Nanobody mutations against a Burkholderia transcriptional regulator

A phenylalanine was the only aromatic residue in the site that a nanobody faced on its target, a transcriptional regulator from Burkholderia. The rest of this mostly helical surface mixed acidic, basic, small polar and aliphatic side chains. None of these nanobodies was made or assayed, and all structures and outcomes were computed.

Target sequence: MDAMAFWKAVGSKKVVEVCDAAETTFPYFKHIAHGRKRPSYDLAKKLSEHGTRITGQTMDIITLLEGPKRGAA

Starting nanobody: AVQLQASGGGFVQPGGSLRLSCAASGFTSNYGRRGWFRQAPGKEREFVSYIWLYFDETYYADSVKGRFTISRDNSKNTVYLQMNSLRAEDTATYYCAKITYITSAVSVSDAAYWGQGTQVTVSS

A model of the two together, with the target as the first chain:
């Protein structure tokens, strides 16, 4: 799932735990989820791995690197 | 480098008070939990209290509720443990640590970046 879907599925408190474990910040995660910034590969991997370990829900690394899905057009 | 420095321990009589400090440096964010654990001689290290920095939420072990207060000063990146109404059973080495996440109950296995401990001795 992408970062926005993950955030909606697990809630902000769980996202803060995942960000802390991945050594990033919640504001930066919000930028990633809204497509304003793209994580490095290392950060995308940490977010995916810690997200799965902490919540059981998996953010896809490729989707994190590419950013949010674009709508039609 | 990530560092946690605990200080403020000492000798005090029963009923007395002490304030411990945990200064942090090198962390990427202040969004995690900062907490206190203690270990008495011959016992396992046990949870005392934590503050969840991002949400400003606190939690206490039952044995210290109403007597200990955890607080923070974000400008100094420091967490404090105010210990009041001290008892002989509070005698221990107190450790400061970061807690990354909690599954069900706070345990030693949930904590990382252990600093050096500070000795608290409560005796007549």
């Amino acid at each position: 799932m992408d970062a926005m879907a993950f955030w909606k599925a697990v809630g902000s408190k769980k996202v803060v735990e995942v960000c802390d474990a991945a050594e990033t910040t919640f504001p930066y995660f919000k930028h990633i989820a809204h497509g304003r910034k793209r994580p490095s590969y290392d950060l995308a991997k940490k977010l995916s791995e810690h997200g799965t370990r902490i919540t059981g829900q998996t953010m896809d690394i490729i989707t994190l690197l590419e950013g949010p899905k674009r709508g039609a057009a | 480098a990530v560092q946690l420095q605990a200080s403020g321990g000492g000798f005090v009589q029963p009923g007395g008070s002490l304030r411990l400090s945990c200064a942090a440096s090198g962390f990427t964010s202040n969004y995690g939990r900062r907490g206190w654990f203690r270990q008495a001689p011959g016992k396992e290290r046990e949870f005392v209290s934590y503050i969840w920095l991002y949400f400003d939420e606190t939690y206490y072990a039952d044995s210290v509720k109403g007597r200990f207060t955890i607080s923070r000063d974000n400008s100094k990146n420091t967490v404090y443990l105010q210990m009041n109404s001290l008892r002989a059973e509070d005698t221990a080495t107190y450790y400061c640590a970061k807690i990354t996440y909690i599954t069900s109950a706070v345990s030693v296995s949930d904590a990382a970046y252990w600093g050096q401990g500070t000795q608290v001795t409560v005796s007549s």

Numbering ran sequentially along each chain, without an antibody scheme. At the start, the binder's CDR2 aromatics Trp52, Tyr54 and Phe55 covered target Lys13, Val16, Glu17 and Phe26. Binder Arg33, Glu57 and Lys98 formed salt bridges with target Glu17, Lys13 and Asp20, respectively.

The first variant, S104G with A112K in CDR3, scored above the start and became the running best. Binder Ala112 had made no lasting contact, whereas lysine reached target Glu23 and formed a salt bridge. Binder Trp52 and Tyr113 gained hydrogen bonds to target Asp20 and Glu23, respectively, while the Lys98 bridge and a backbone bond from binder Ile102 to target Glu17 disappeared. Position 104 had no steady contact either way, so the new charge pair was a plausible cause, though not an isolated one.

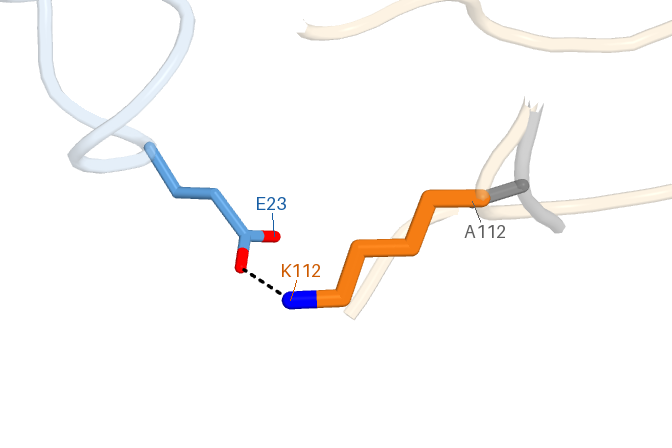
A112K beside target Glu23, with the old binder overlaid on the new pose, the old side chain gray, the new one orange and the target blue. Dashes in these pictures mark polar contacts in a single prediction; the discussion ignores those that don't recur across predictions.

With G32Y, Y101R and Y113V, predicted affinity fell sharply. Binder Gly32 had hydrogen-bonded through its backbone to target Asp20, Tyr101 had rested against target Arg53 and Ile54, and Tyr113 had bonded to target Glu23. The variant could not be placed reliably, so crowding at position 32 and repulsion between the arginines remained conjectures.

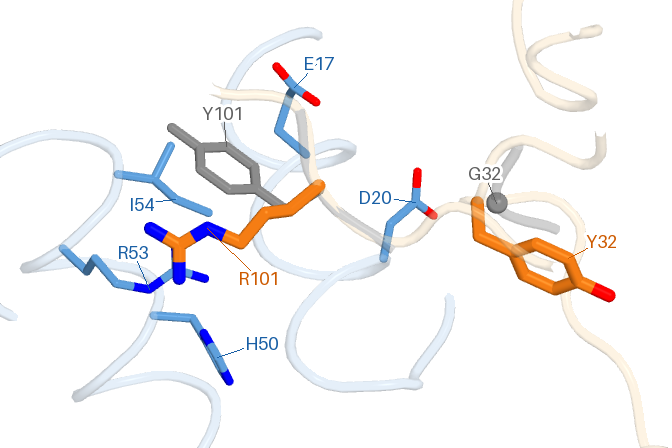
Y101R and G32Y overlaid on the earlier pose, near target Asp20, Arg53 and Ile54.

R33K with Y101F scored far below the running best. The lysine kept the salt bridge to target Glu17, and the phenylalanine still lay against target Arg53 and Ile54. Elsewhere, binder Gly32, Trp52 and Tyr113 lost their hydrogen bonds, which perhaps outweighed a restored Lys98 bridge and new packing of binder Tyr31 against target Phe26.

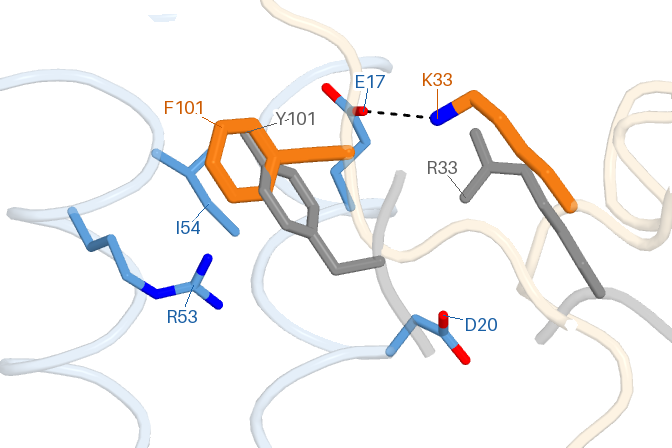
Y101F and R33K with target Glu17, Asp20, Arg53 and Ile54.

T100D and K112A greatly reduced predicted binding. Binder Thr100 had only grazed the target, and aspartate there put a negative charge close to target Asp20. Alanine at 112 gave up the bridge to target Glu23, and the hydrogen bonds from binder Trp52 and Tyr113 went too. Both mutations made CDR3 more negative, probably a poor match for this acidic patch.

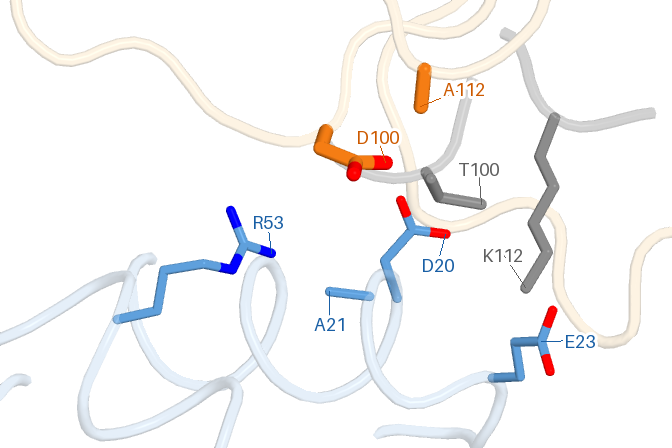
T100D and K112A near target Asp20, Ala21 and Glu23.

The pair G32N and Y54N also lowered predicted affinity steeply. It replaced the glycine bonded to target Asp20 and the ring that covered target Val16 and Phe26. No dependable pose emerged, although a small amide would be expected to cover that hydrophobic surface poorly.

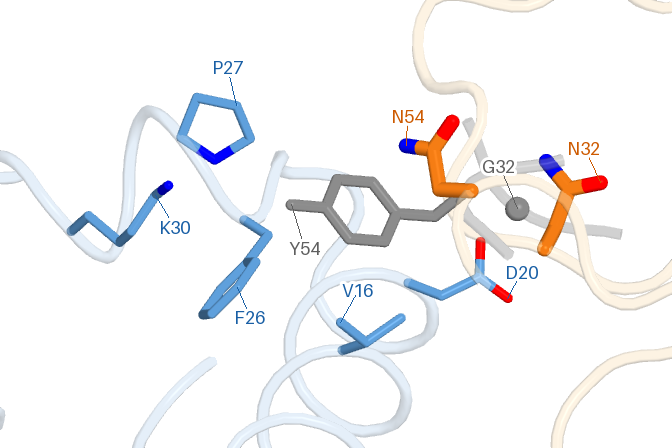
Y54N and G32N with target Val16, Asp20 and Phe26.

When Y31S was combined with T100L, predicted affinity rose, and both were carried forward. Binder Tyr31 had leaned on target Thr25, while serine only brushed target Asp20 and Thr24. Binder Thr28 now met Thr25 instead, and Leu100 packed against target Glu23. The gain may have come from either loop.

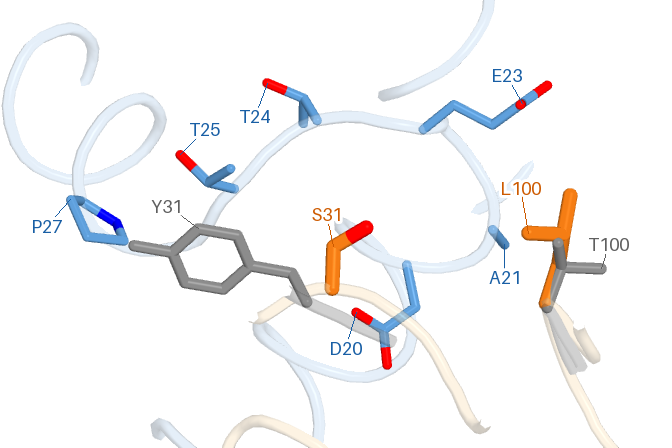
T100L and Y31S near target Asp20, Glu23, Thr24 and Thr25.

T28I with S31N scored far below the new running best. Binder Asn31 gained contact with target Asp20 and a hydrogen bond to the backbone of target Thr24, but Ile28 let go of target Thr25. Binder Trp52 lost its bond to Asp20 as the Lys98 bridge returned, and Leu100 and Tyr113 stopped packing against target Glu23. The local gain apparently did not cover these losses.

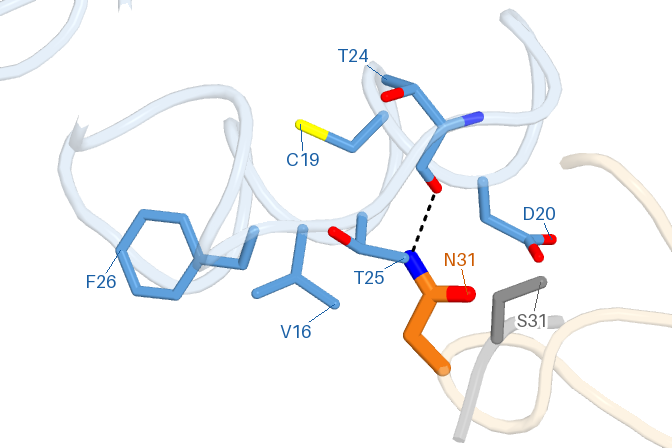
S31N beside target Asp20, Thr24 and Thr25.

Under T28R and Y54S, predicted binding was reduced. Binder Arg28 did not keep the threonine's contact with target Thr25. Ser54 merely skimmed target Val16, where tyrosine had covered both Val16 and Phe26, so lost packing at either position could have been responsible.

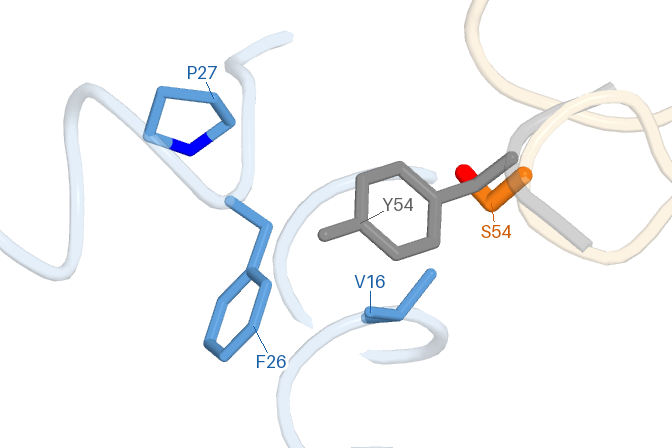
Y54S with target Val16, Phe26 and Pro27.

Y54G together with F55E brought a large fall in predicted affinity. The two binder rings had lain across target Lys13, Val16 and Phe26, and without them no trustworthy complex was modelled. Glutamate could in principle pair with Lys13, but would be unlikely to replace so much nonpolar contact.

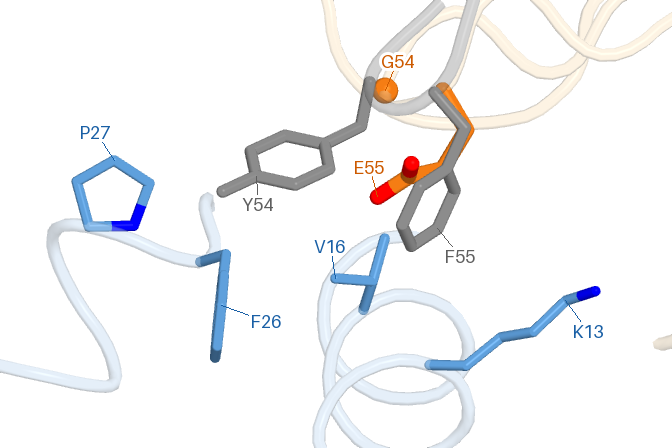
Y54G and F55E with target Lys13, Val16 and Phe26.

A variant carrying R34I and L100G scored far below the running best. Binder position 34 had no stable target contact before or after. Gly100 only grazed target Asp20 and Ala21, and neither it nor binder Tyr113 packed against target Glu23, although binder Ser31 gained a bond to the backbone of target Thr24. Removing the side chain may have loosened CDR3.

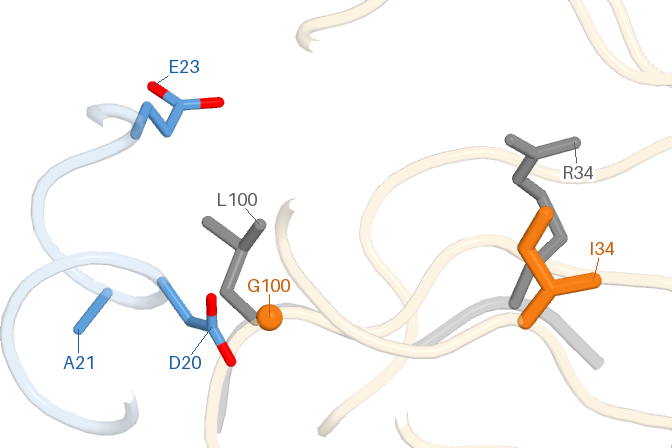
L100G and R34I, shown with target Asp20, Ala21 and Glu23.

W52Y and Y54I strongly reduced predicted binding. Binder Trp52 had spanned target Lys13, Val16 and Glu17 while hydrogen-bonding to Asp20, a combination that tyrosine might not reproduce. Isoleucine also removed the ring facing target Phe26. The pose was too uncertain to show new contacts.

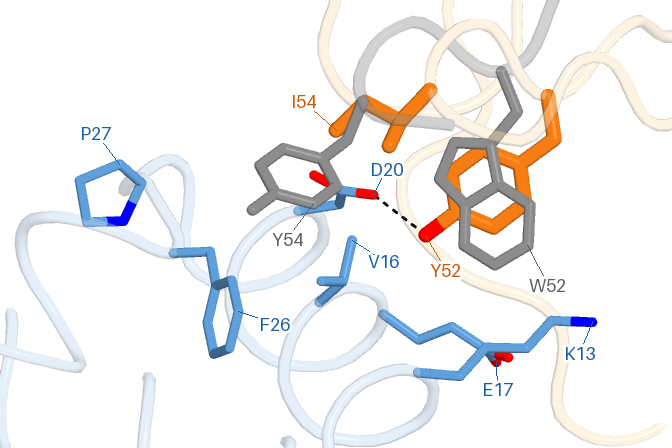
W52Y and Y54I among target Lys13, Val16, Glu17, Asp20 and Phe26.

Pairing W52Y with Y101Q sent predicted affinity far down as well, again without a reliable pose. Besides the tryptophan, this removed the binder ring then resting on target Glu17 and Ile54. The two results suggested that Trp52 mattered, but it was never changed alone.

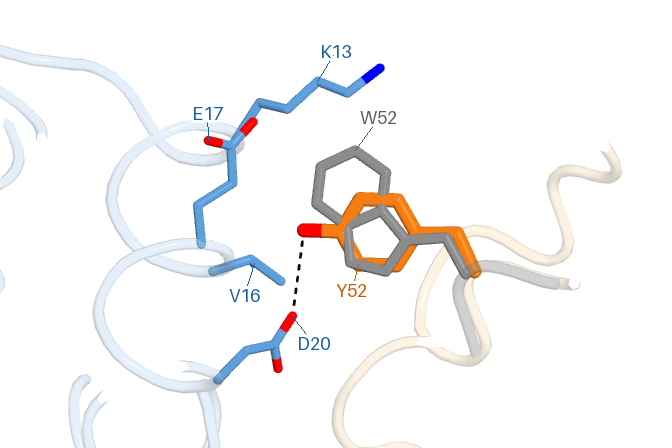
W52Y with target Lys13, Val16, Glu17 and Asp20.

T28S with Y54W left predicted binding essentially unchanged, and neither was kept. Binder Trp54 preserved the packing against target Val16 and Phe26 and extended it to Pro27, while Ser28 held only a faint contact with target Thr25. Another large aromatic therefore seemed acceptable at 54, though opposing effects could have cancelled.

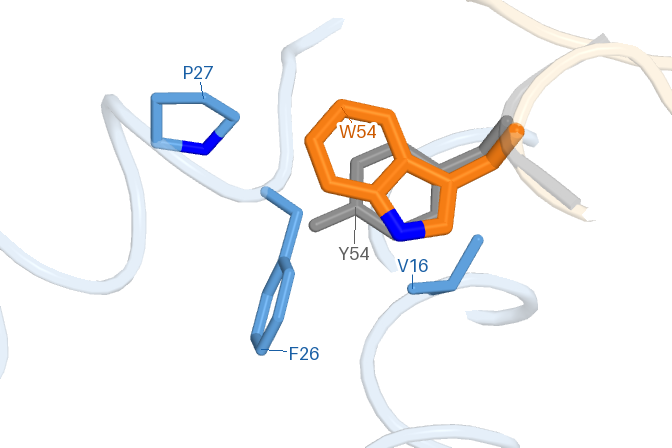
Y54W beside target Val16, Phe26 and Pro27.

G32R plus L100R scored far below the running best. The old binder residues had contacted target Asp20 and Glu23, so arginines might have looked complementary, yet no credible pose was found. Their bulk may have mattered more than their charge, particularly where glycine had let the backbone approach Asp20.

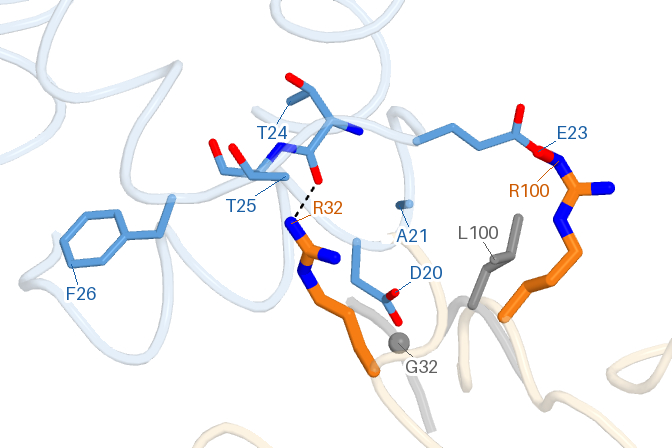
L100R and G32R near target Asp20, Ala21 and Glu23.

With R33E, Y54V and Y101P, predicted affinity dropped steeply. Binder Arg33 had paired with target Glu17, which a glutamate would tend to repel. The other mutations removed rings from target Val16 and Phe26 and from target Glu17 and Ile54. An unsettled pose left these explanations open.

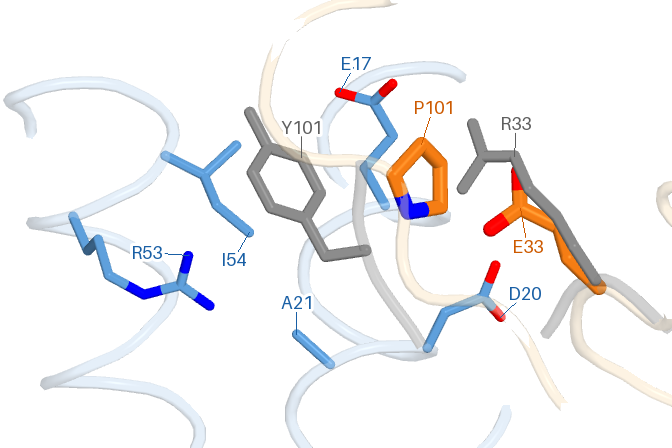
Y101P and R33E overlaid on the earlier pose, near target Glu17, Arg53 and Ile54.

At the same positions, R33Q, Y54R and Y101F greatly reduced predicted binding. Glutamine could not form the salt bridge to target Glu17, and arginine put a charge where a ring had covered hydrophobic target residues. This variant also lacked a reliable placement, so neither reason could be confirmed.

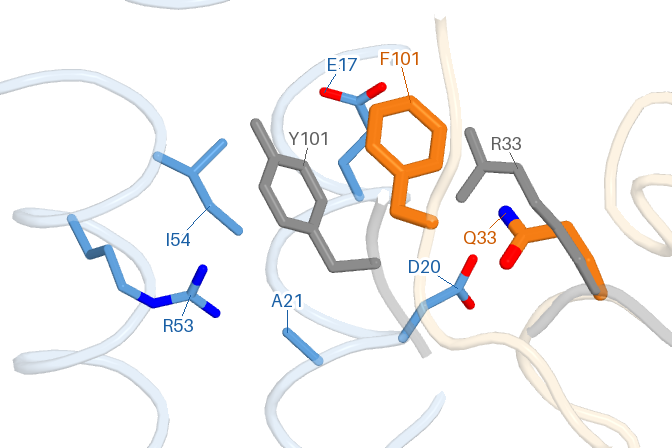
Y101F and R33Q overlaid on the earlier pose, near target Glu17, Arg53 and Ile54.

T28P, R34I and L100T improved predicted binding, and all were kept. Binder Pro28 settled against target Thr24, whose backbone gained a hydrogen bond from binder Ser31. The restored Thr100 packed against target Glu23 and made a backbone-to-backbone hydrogen bond with target Ala21. Binder Ile34 made no steady contact, and Arg33 lost its bridge to target Glu17. Since R34I had also accompanied L100G, that earlier fall more likely reflected the glycine.

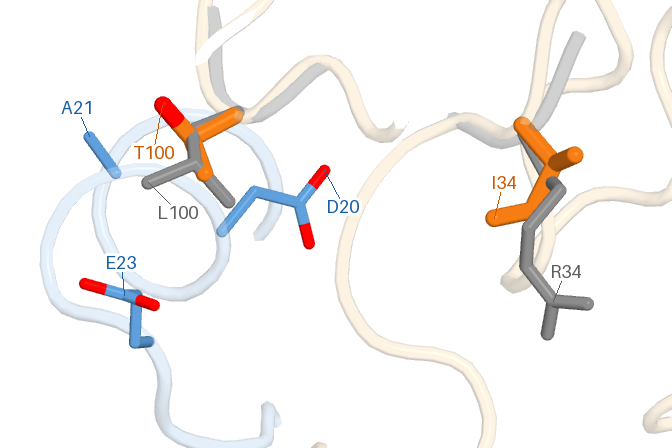
L100T and R34I, shown with target Asp20, Ala21 and Glu23.

This variant was the best overall, scoring far above the start with a confidently modelled interface. Its net mutations were T28P, Y31S, R34I, S104G and A112K.

Final nanobody: AVQLQASGGGFVQPGGSLRLSCAASGFPSNSGRIGWFRQAPGKEREFVSYIWLYFDETYYADSVKGRFTISRDNSKNTVYLQMNSLRAEDTATYYCAKITYITGAVSVSDAKYWGQGTQVTVSS

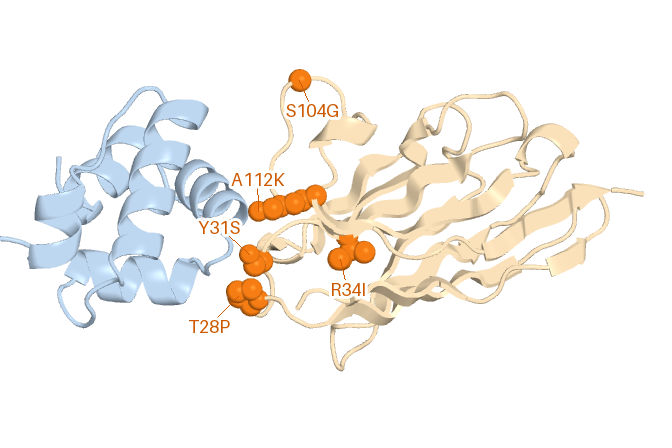
The whole final complex, with the target pale blue, the binder pale orange and side chains that differ from the start as orange spheres.

Because mutations always came in groups, the preferences at single positions were inferred. The predictions favored an aromatic CDR2 over target Lys13, Val16 and Phe26, with tryptophan at 52, tyrosine or tryptophan at 54 and phenylalanine at 55, alongside binder Glu57 paired with Lys13. They also favored binder Tyr101 against target Arg53 and Ile54, hydrogen bonds from binder Gly32 and Trp52 to target Asp20, and binder Thr100, Lys112 and Tyr113 around target Glu23. Compact residues, proline at 28 and serine at 31, suited target Thr24. Predicted binding was reduced in every variant that enlarged binder Gly32, replaced Arg33, Trp52 or Tyr101, removed the ring at 54, or put glycine or a charged side chain at 100.